# A nanobody against a Synechococcus DUF2555 protein

Our target was a DUF2555 domain-containing protein from an unclassified Synechococcus.

Target sequence: MSSAGITEEQLARFDEEGVADLARRLEDDDYATPFAGLADWHLLRALAIHRPELTFPYVHLIDQEPFDED

Starting nanobody, numbered sequentially along the chain: QVQLQESGGGLVQAGGSLKLSCTASGLTSSIVMMGWFRQIARKKREFVASISLSDGSTNYLDSVKGRFIISRDDAKNTLYLQMNSLKPEDTAVYYCAAYETFIVGGGKYYHIYWGQGTQVTVSS

Folding the sequences together gives this model.
């Protein structure tokens, strides 16, 4: 699920409220299934790369170890 | 690599002011944002303020708007947070952050650099 379905067009549709709502869901961690939480997490990570100015307030939710060559 | 060092924290009475500094070394053109986060004891870290390194635009946590001012001195590689009209609820460890995006081998990545933090204590 991590690589499919997330496009630059989808990411471009986010505004400040959309990103805030995504971050709120991740912060609350009140998902009906683990898959729903993982999907939101991947979406926020994709936004972190493509929409950094919108995403910076929420990067603590997707903080990760220093980059290693994968 | 990017290293961040905060200073300027301390004890202050409610209504007072402090100015935090964050000296940065190793900044590259892939760093796109810098900002401040804070952590109240035993709670999650929360966003306070940010500044874009590309166009200088700023953003603030709603509860600090009009009281806190983020700024940057490019010549000194230093980020500032002027904190005015301080309240006891502003008591926290304040962290400087730098946000990098880059491309390696066709993949796109991000990295967040954190400082060690500086304590701000606001007494009533």
């Amino acid at each position: 699920m991590s690589s499919a379905g997330i496009t630059e067009e989808q990411l471009a549709r986010f505004d400040e409220e959309g990103v805030a709502d995504l971050a709120r869901r991740l912060e609350d961690d009140d998902y009906a299934t683990p898959f729903a939480g993982l999907a939101d997490w991947h979406l926020l990570r994709a936004l972190a790369i493509h929409r950094p100015e919108l995403t910076f307030p929420y990067v603590h939710l997707i903080d990760q170890e220093p980059f290693d060559e994968d | 690599q990017v290293q961040l060092q905060e200073s300027g924290g301390g004890l202050v009475q409610a209504g007072g002011s402090l100015k935090l500094s964050c000296t940065a070394s190793g900044l590259t053109s892939s760093i796109v944002m810098m900002g401040w986060f804070r952590q109240i004891a035993r709670k999650k870290r929360e966003f306070v303020a940010s500044i874009s390194l590309s166009d200088g635009s700023t953003n603030y946590l709603d509860s600090v708007k009009g009281r806190f001012i983020i700024s940057r001195d490019d010549a000194k590689n230093t980020l500032y947070l002027q904190m005015n009209s301080l309240k006891p609820e502003d008591t926290a460890v304040y962290y400087c952050a730098a946000y990098e995006t880059f491309i390696v081998g066709g993949g796109k990545y991000y990295h967040i650099y954190w400082g060690q933090g500086t304590q701000v204590t606001v007494s009533s």

Every structure and binding effect you will hear about was computed from models of the complex, and none was measured.

## The edges of CDR3 and CDR2

Let's begin with Y109M in the binder's CDR3. Per the model, it probably left recognition of the target about as good as in the reference, our best design so far, which here was the starting nanobody. The tyrosine had rested against target F67, whereas methionine found no lasting partner. That aromatic contact seemed dispensable, and the reference stayed.

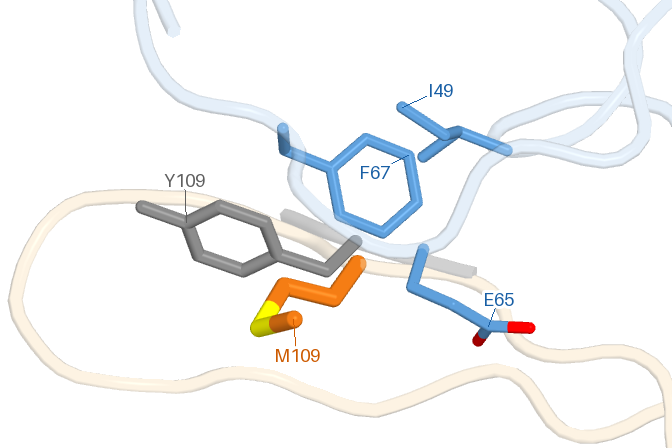
Y109M near target I49, E65 and F67, with the old side chain gray, the new one orange and target residues blue. In every panel, a dashed line is a polar contact in that particular model; the text counts only contacts that most of the models share.

Following S57Y in CDR2, the binder was predicted to bind about as tightly as the reference. Serine had only grazed target E53, and the much larger tyrosine made no consistent contact at all. Elsewhere, binder Y109 left target F67. The extra bulk apparently had nothing to grip, and the edit was dropped.

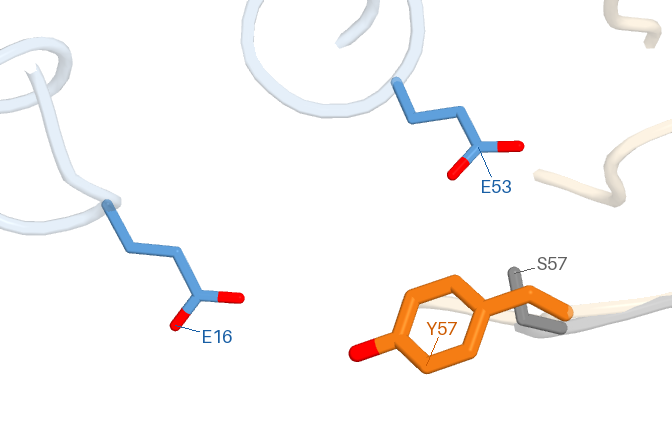
S57Y with target E16 and E53.

So how did I112F, back in CDR3, compare with the reference? It was predicted to bind more weakly. Isoleucine had sat against target V59, and with phenylalanine the model could not settle on a reliable complex. Both side chains are hydrophobic, so we might suspect shape: a broad, rigid ring may not fit where a branched chain did. Isoleucine stayed.

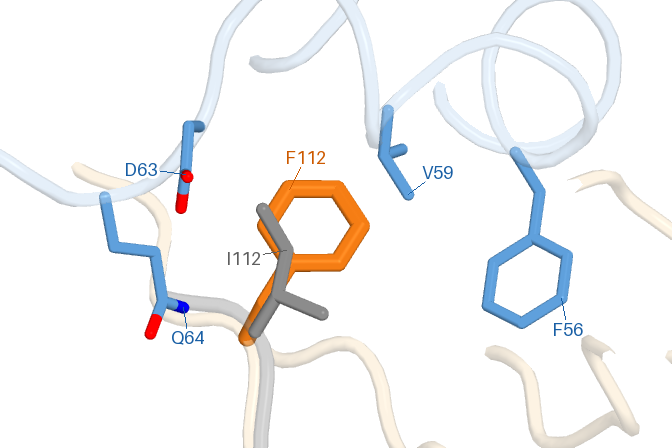
I112F with target F56, V59, D63 and Q64.

## CDR3 around target I49

With T101V present, the binder's hold was expected to tighten. Threonine had just brushed A48 and I49 on a target helix, while valine nestled against I49. This swap replaces a hydroxyl with a methyl at nearly the same size, which plausibly suited that nonpolar neighbor. Although binder V32 lost touch with target P52, and binder Y109 with target F67, this variant became the reference.

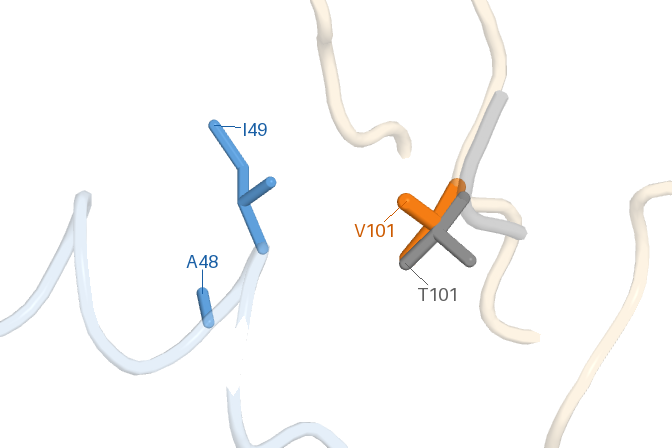
T101V beside target A48 and I49.

Per the model, K108P probably left recognition intact. Lysine had leaned on target I49, and proline did the same, suggesting that a few carbons were enough there. Other contacts were reshuffled. Binder V32 and M33 picked up target P52, binder K44 formed a salt bridge with target E27, and binder D55 moved away from the like charge of target E53. Meanwhile, target H60 lost its contact with binder F37 and its hydrogen bond to the backbone of binder R45. With no net gain, lysine stayed.

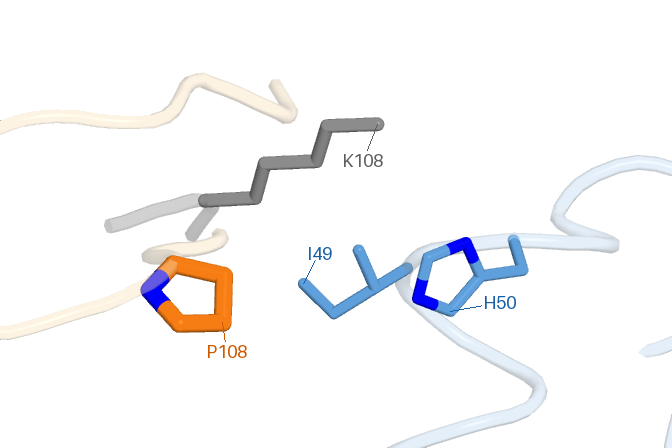
K108P near target I49 and H50.

After Y110F, predicted binding was about as tight as the reference's. Tyrosine had hydrogen-bonded to target R45 and the backbone of target I62, while lying against the target's R45, A48, I49 and I62. Phenylalanine gave up the hydrogen bonds and kept all that packing. We could infer that covering this patch mattered more than the hydroxyl did. The edit was not carried forward.

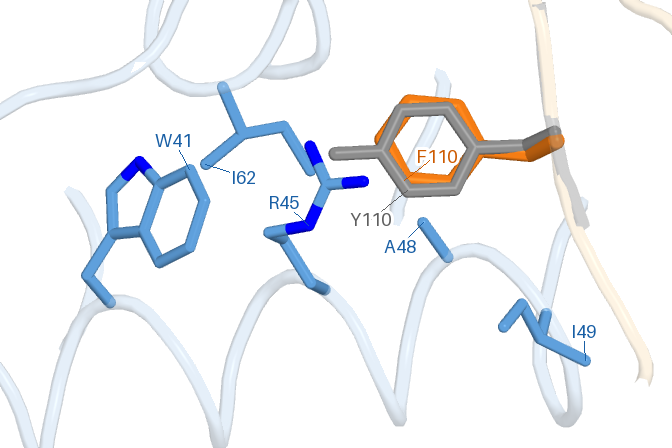
Y110F among target W41, R45, A48, I49 and I62.

Now set V104L against the reference: the variant was predicted to bind tighter. Yet neither valine nor leucine at this CDR3 position made a persistent contact with the target, so the contacts don't explain the gain. An effect on the loop's shape is possible, but only a guess. The reference now carried T101V/V104L.

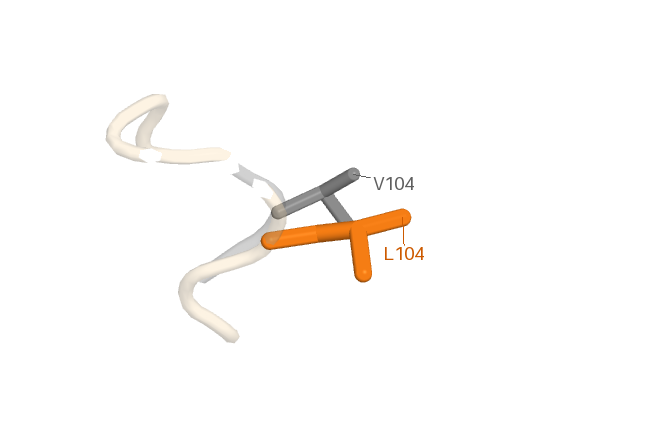
V104L, with no target residue close enough to be drawn.

With Y109F in place, the modelled hold stayed much the same. Both rings only skimmed target I49, and over in CDR2, binder S52 lost its hydrogen bond to target E53. As with methionine earlier, position 109 appeared to contribute little, and we moved on with tyrosine.

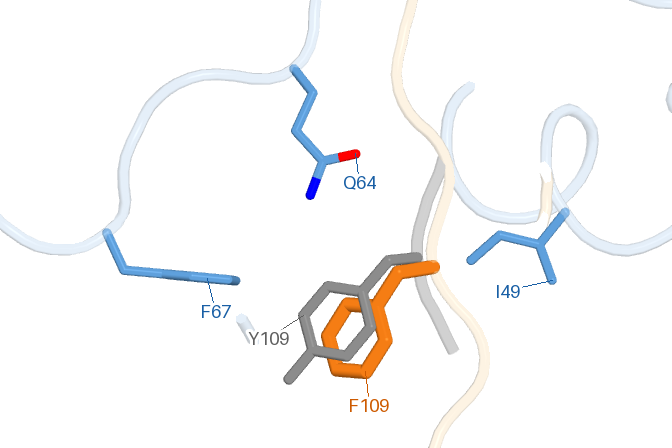
Y109F near target I49, Q64 and F67.

## The surface around target F56

Per the model, Y99L in CDR3 probably enhanced recognition, and by a large margin. Tyrosine had hydrogen-bonded to the backbone of target A48 and pressed against the target's A48, P52, F56 and V59. Leucine kept only P52 and F56. But look at the neighbors: binder M33 gained target P52 and binder I112 gained target I62, although binder Y110 let go of target A48. Perhaps the smaller side chain let the surrounding surfaces fit together better. A list of this residue's own contacts would have misled us. The reference became Y99L/T101V/V104L.

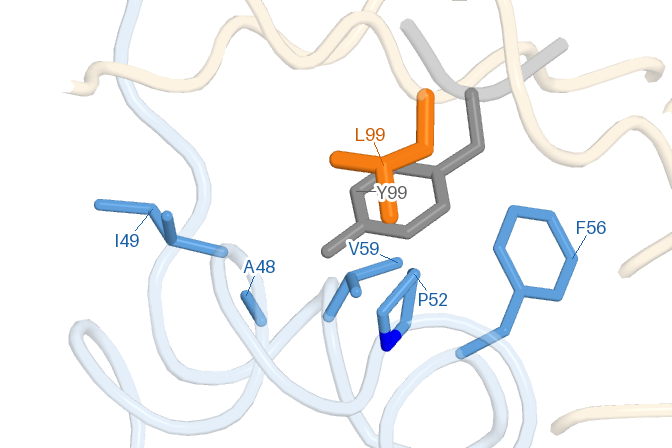
Y99L among target A48, I49, P52, F56 and V59.

Following S54T in CDR2, the binder was expected to bind about as well as before. Serine had donated a hydrogen bond to target E53, and threonine, despite having its own hydroxyl, made only glancing contact. That particular bond seemed to count for little. The reference kept its serine.

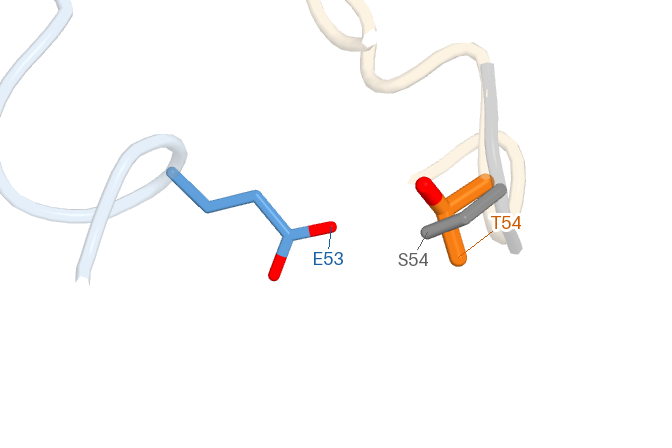
S54T next to target E53.

And I112E versus the reference? The variant was predicted to bind far more weakly. By now, isoleucine lay against target V59, I62 and D63, and glutamate yielded no trustworthy arrangement of the complex. It would probably have put a negative charge against hydrophobic side chains and beside an aspartate. Together with the phenylalanine result, this suggested that both polarity and shape mattered at 112. The edit was discarded.

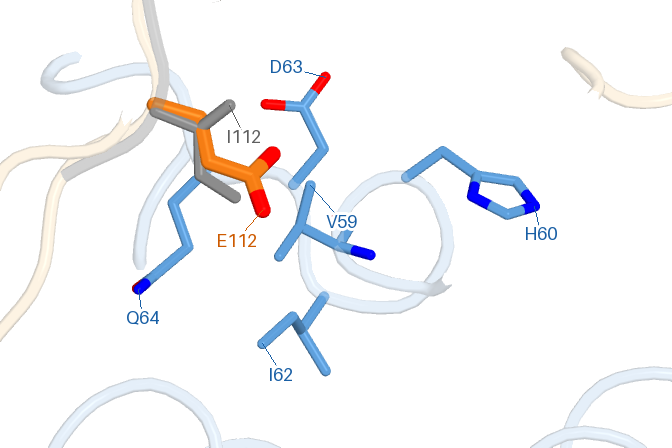
I112E laid onto the earlier design's pose, with target V59, H60, I62, D63 and Q64.

Once G35K was present in CDR1, the predicted hold loosened sharply. Glycine had been just within reach of target F56, and with lysine the model could no longer place the binder with confidence. Having no side chain, glycine may have left room for that ring, whereas lysine brought both length and charge. This variant alone could not separate the two. Glycine stayed.

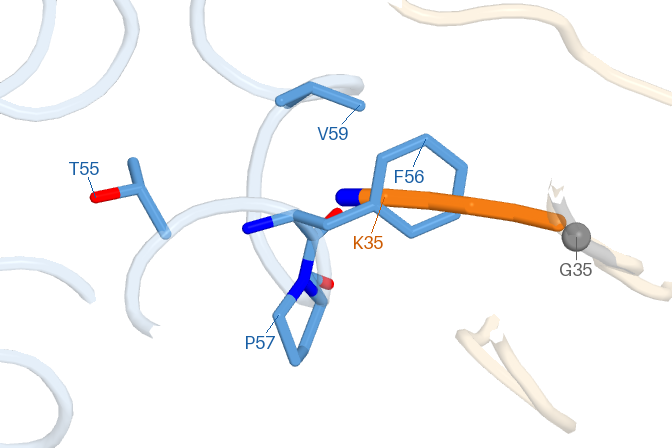
G35K laid onto the earlier design's pose, with target T55, F56, P57 and V59.

Per the model, A97I, at the base of CDR3, probably left recognition unchanged. Alanine had scarcely reached target F56, and isoleucine made full contact with it. So there seemed to be room on this side of the ring, but filling it brought no evident benefit, and the edit was not kept.

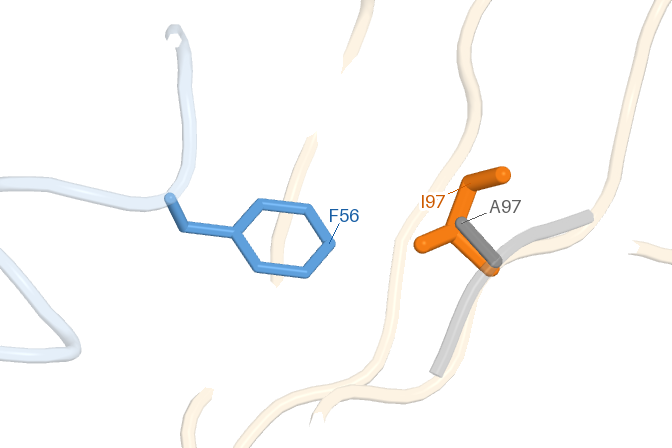
A97I beside target F56.

## Facing target R45 and F56

Following Y110M, the binder was predicted to bind about as tightly as the reference. Methionine lost the tyrosine's hydrogen bonds to target R45 and the I62 backbone, but still covered the target's R45, I49 and I62. Nearby, binder I112 slipped off target I62. Apparently, then, even the aromatic ring was optional, given a sizeable nonpolar replacement. The reference was unchanged.

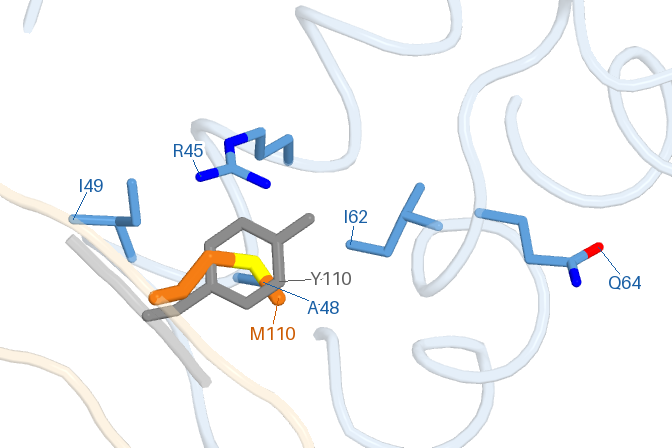
Y110M among target R45, A48, I49, I62 and Q64.

Next, G35L against the reference: predicted binding was much weaker. Where glycine had lightly touched target F56, leucine left the model without a dependable binding position. Leucine is uncharged and would normally be a good partner for phenylalanine. Since it fared as poorly as lysine, lack of space was the likeliest shared cause, either at the interface or within the nanobody. Glycine stayed again.

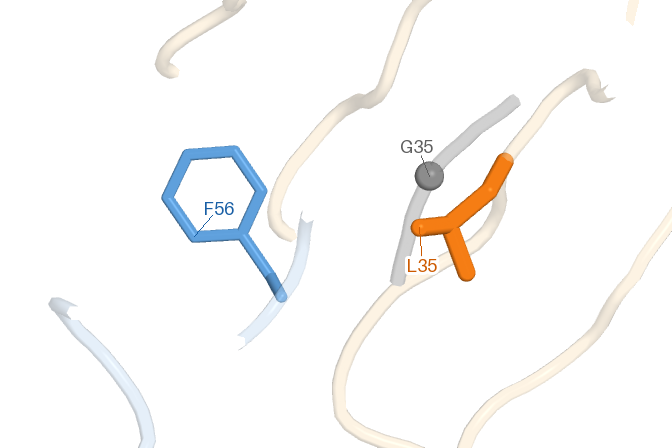
G35L next to target F56.

With Y110D present, the binder's hold was expected to loosen greatly. Aspartate did form a salt bridge with target R45, but the tyrosine's hydrogen bonds and its packing against the target's R45, I49 and I62 disappeared. The binder shifted position, and its I112 lost target I62. Remember that phenylalanine and methionine had kept that packing and were tolerated. A short, charged side chain apparently could not replace the nonpolar cover, even with an opposite charge to pair with. The edit was rejected.

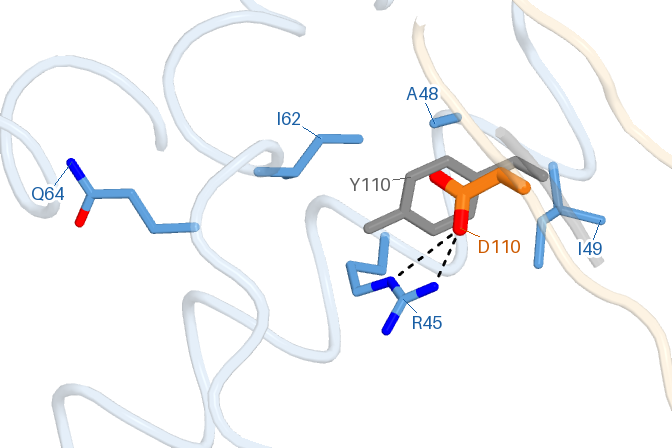
Y110D among target R45, A48, I49, I62 and Q64.

## The whole interface

The best design overall was Y99L/T101V/V104L. It was predicted to bind far better than the starting nanobody, and its interface was modelled with confidence.

Final sequence: QVQLQESGGGLVQAGGSLKLSCTASGLTSSIVMMGWFRQIARKKREFVASISLSDGSTNYLDSVKGRFIISRDDAKNTLYLQMNSLKPEDTAVYYCAALEVFILGGGKYYHIYWGQGTQVTVSS

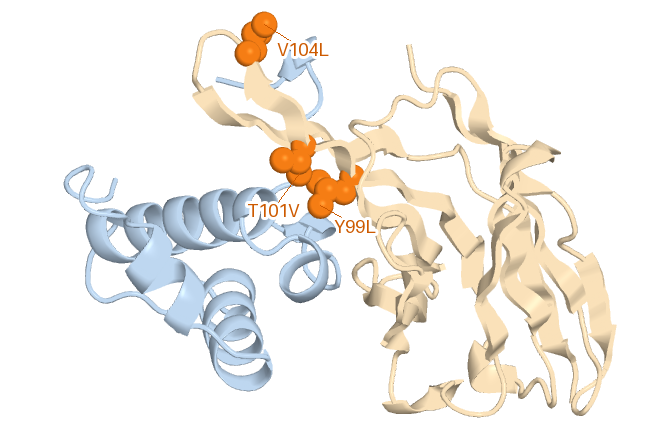
The final complex, with the target pale blue, the binder pale orange and side chains that differ from the start as orange spheres.

So what did this target want? The predictions favored a well-fitted, mostly nonpolar surface against its helical residues I49, P52, F56 and V59 and the loop residue I62. On the binder, that meant leucine rather than tyrosine at 99, facing target P52 and F56, and valine at 101, facing target I49. It meant isoleucine at 112, and a large, largely nonpolar side chain at 110, where tyrosine, phenylalanine and methionine all served. Position 35 did best as glycine, and leucine was favored at 104 for reasons the contacts did not reveal.

Around these, binder M33, F37, F47 and S50 surrounded target F56. Binder S52 hydrogen-bonded to target E53, binder W114 to target D63, and the binder's K44 and R45 reached target E27 and H60. None of those binder residues was edited, so their importance remained untested. Positions 54, 57, 97, 108 and 109 accepted the replacements tried without predicted gain.

As for what to avoid, the predictions argued against bulk at 35, a phenylalanine or a negative charge at 112, and trading the packing at 110 for a salt bridge. Throughout, they favored nonpolar side chains of the right size over any individual polar bond that was tested.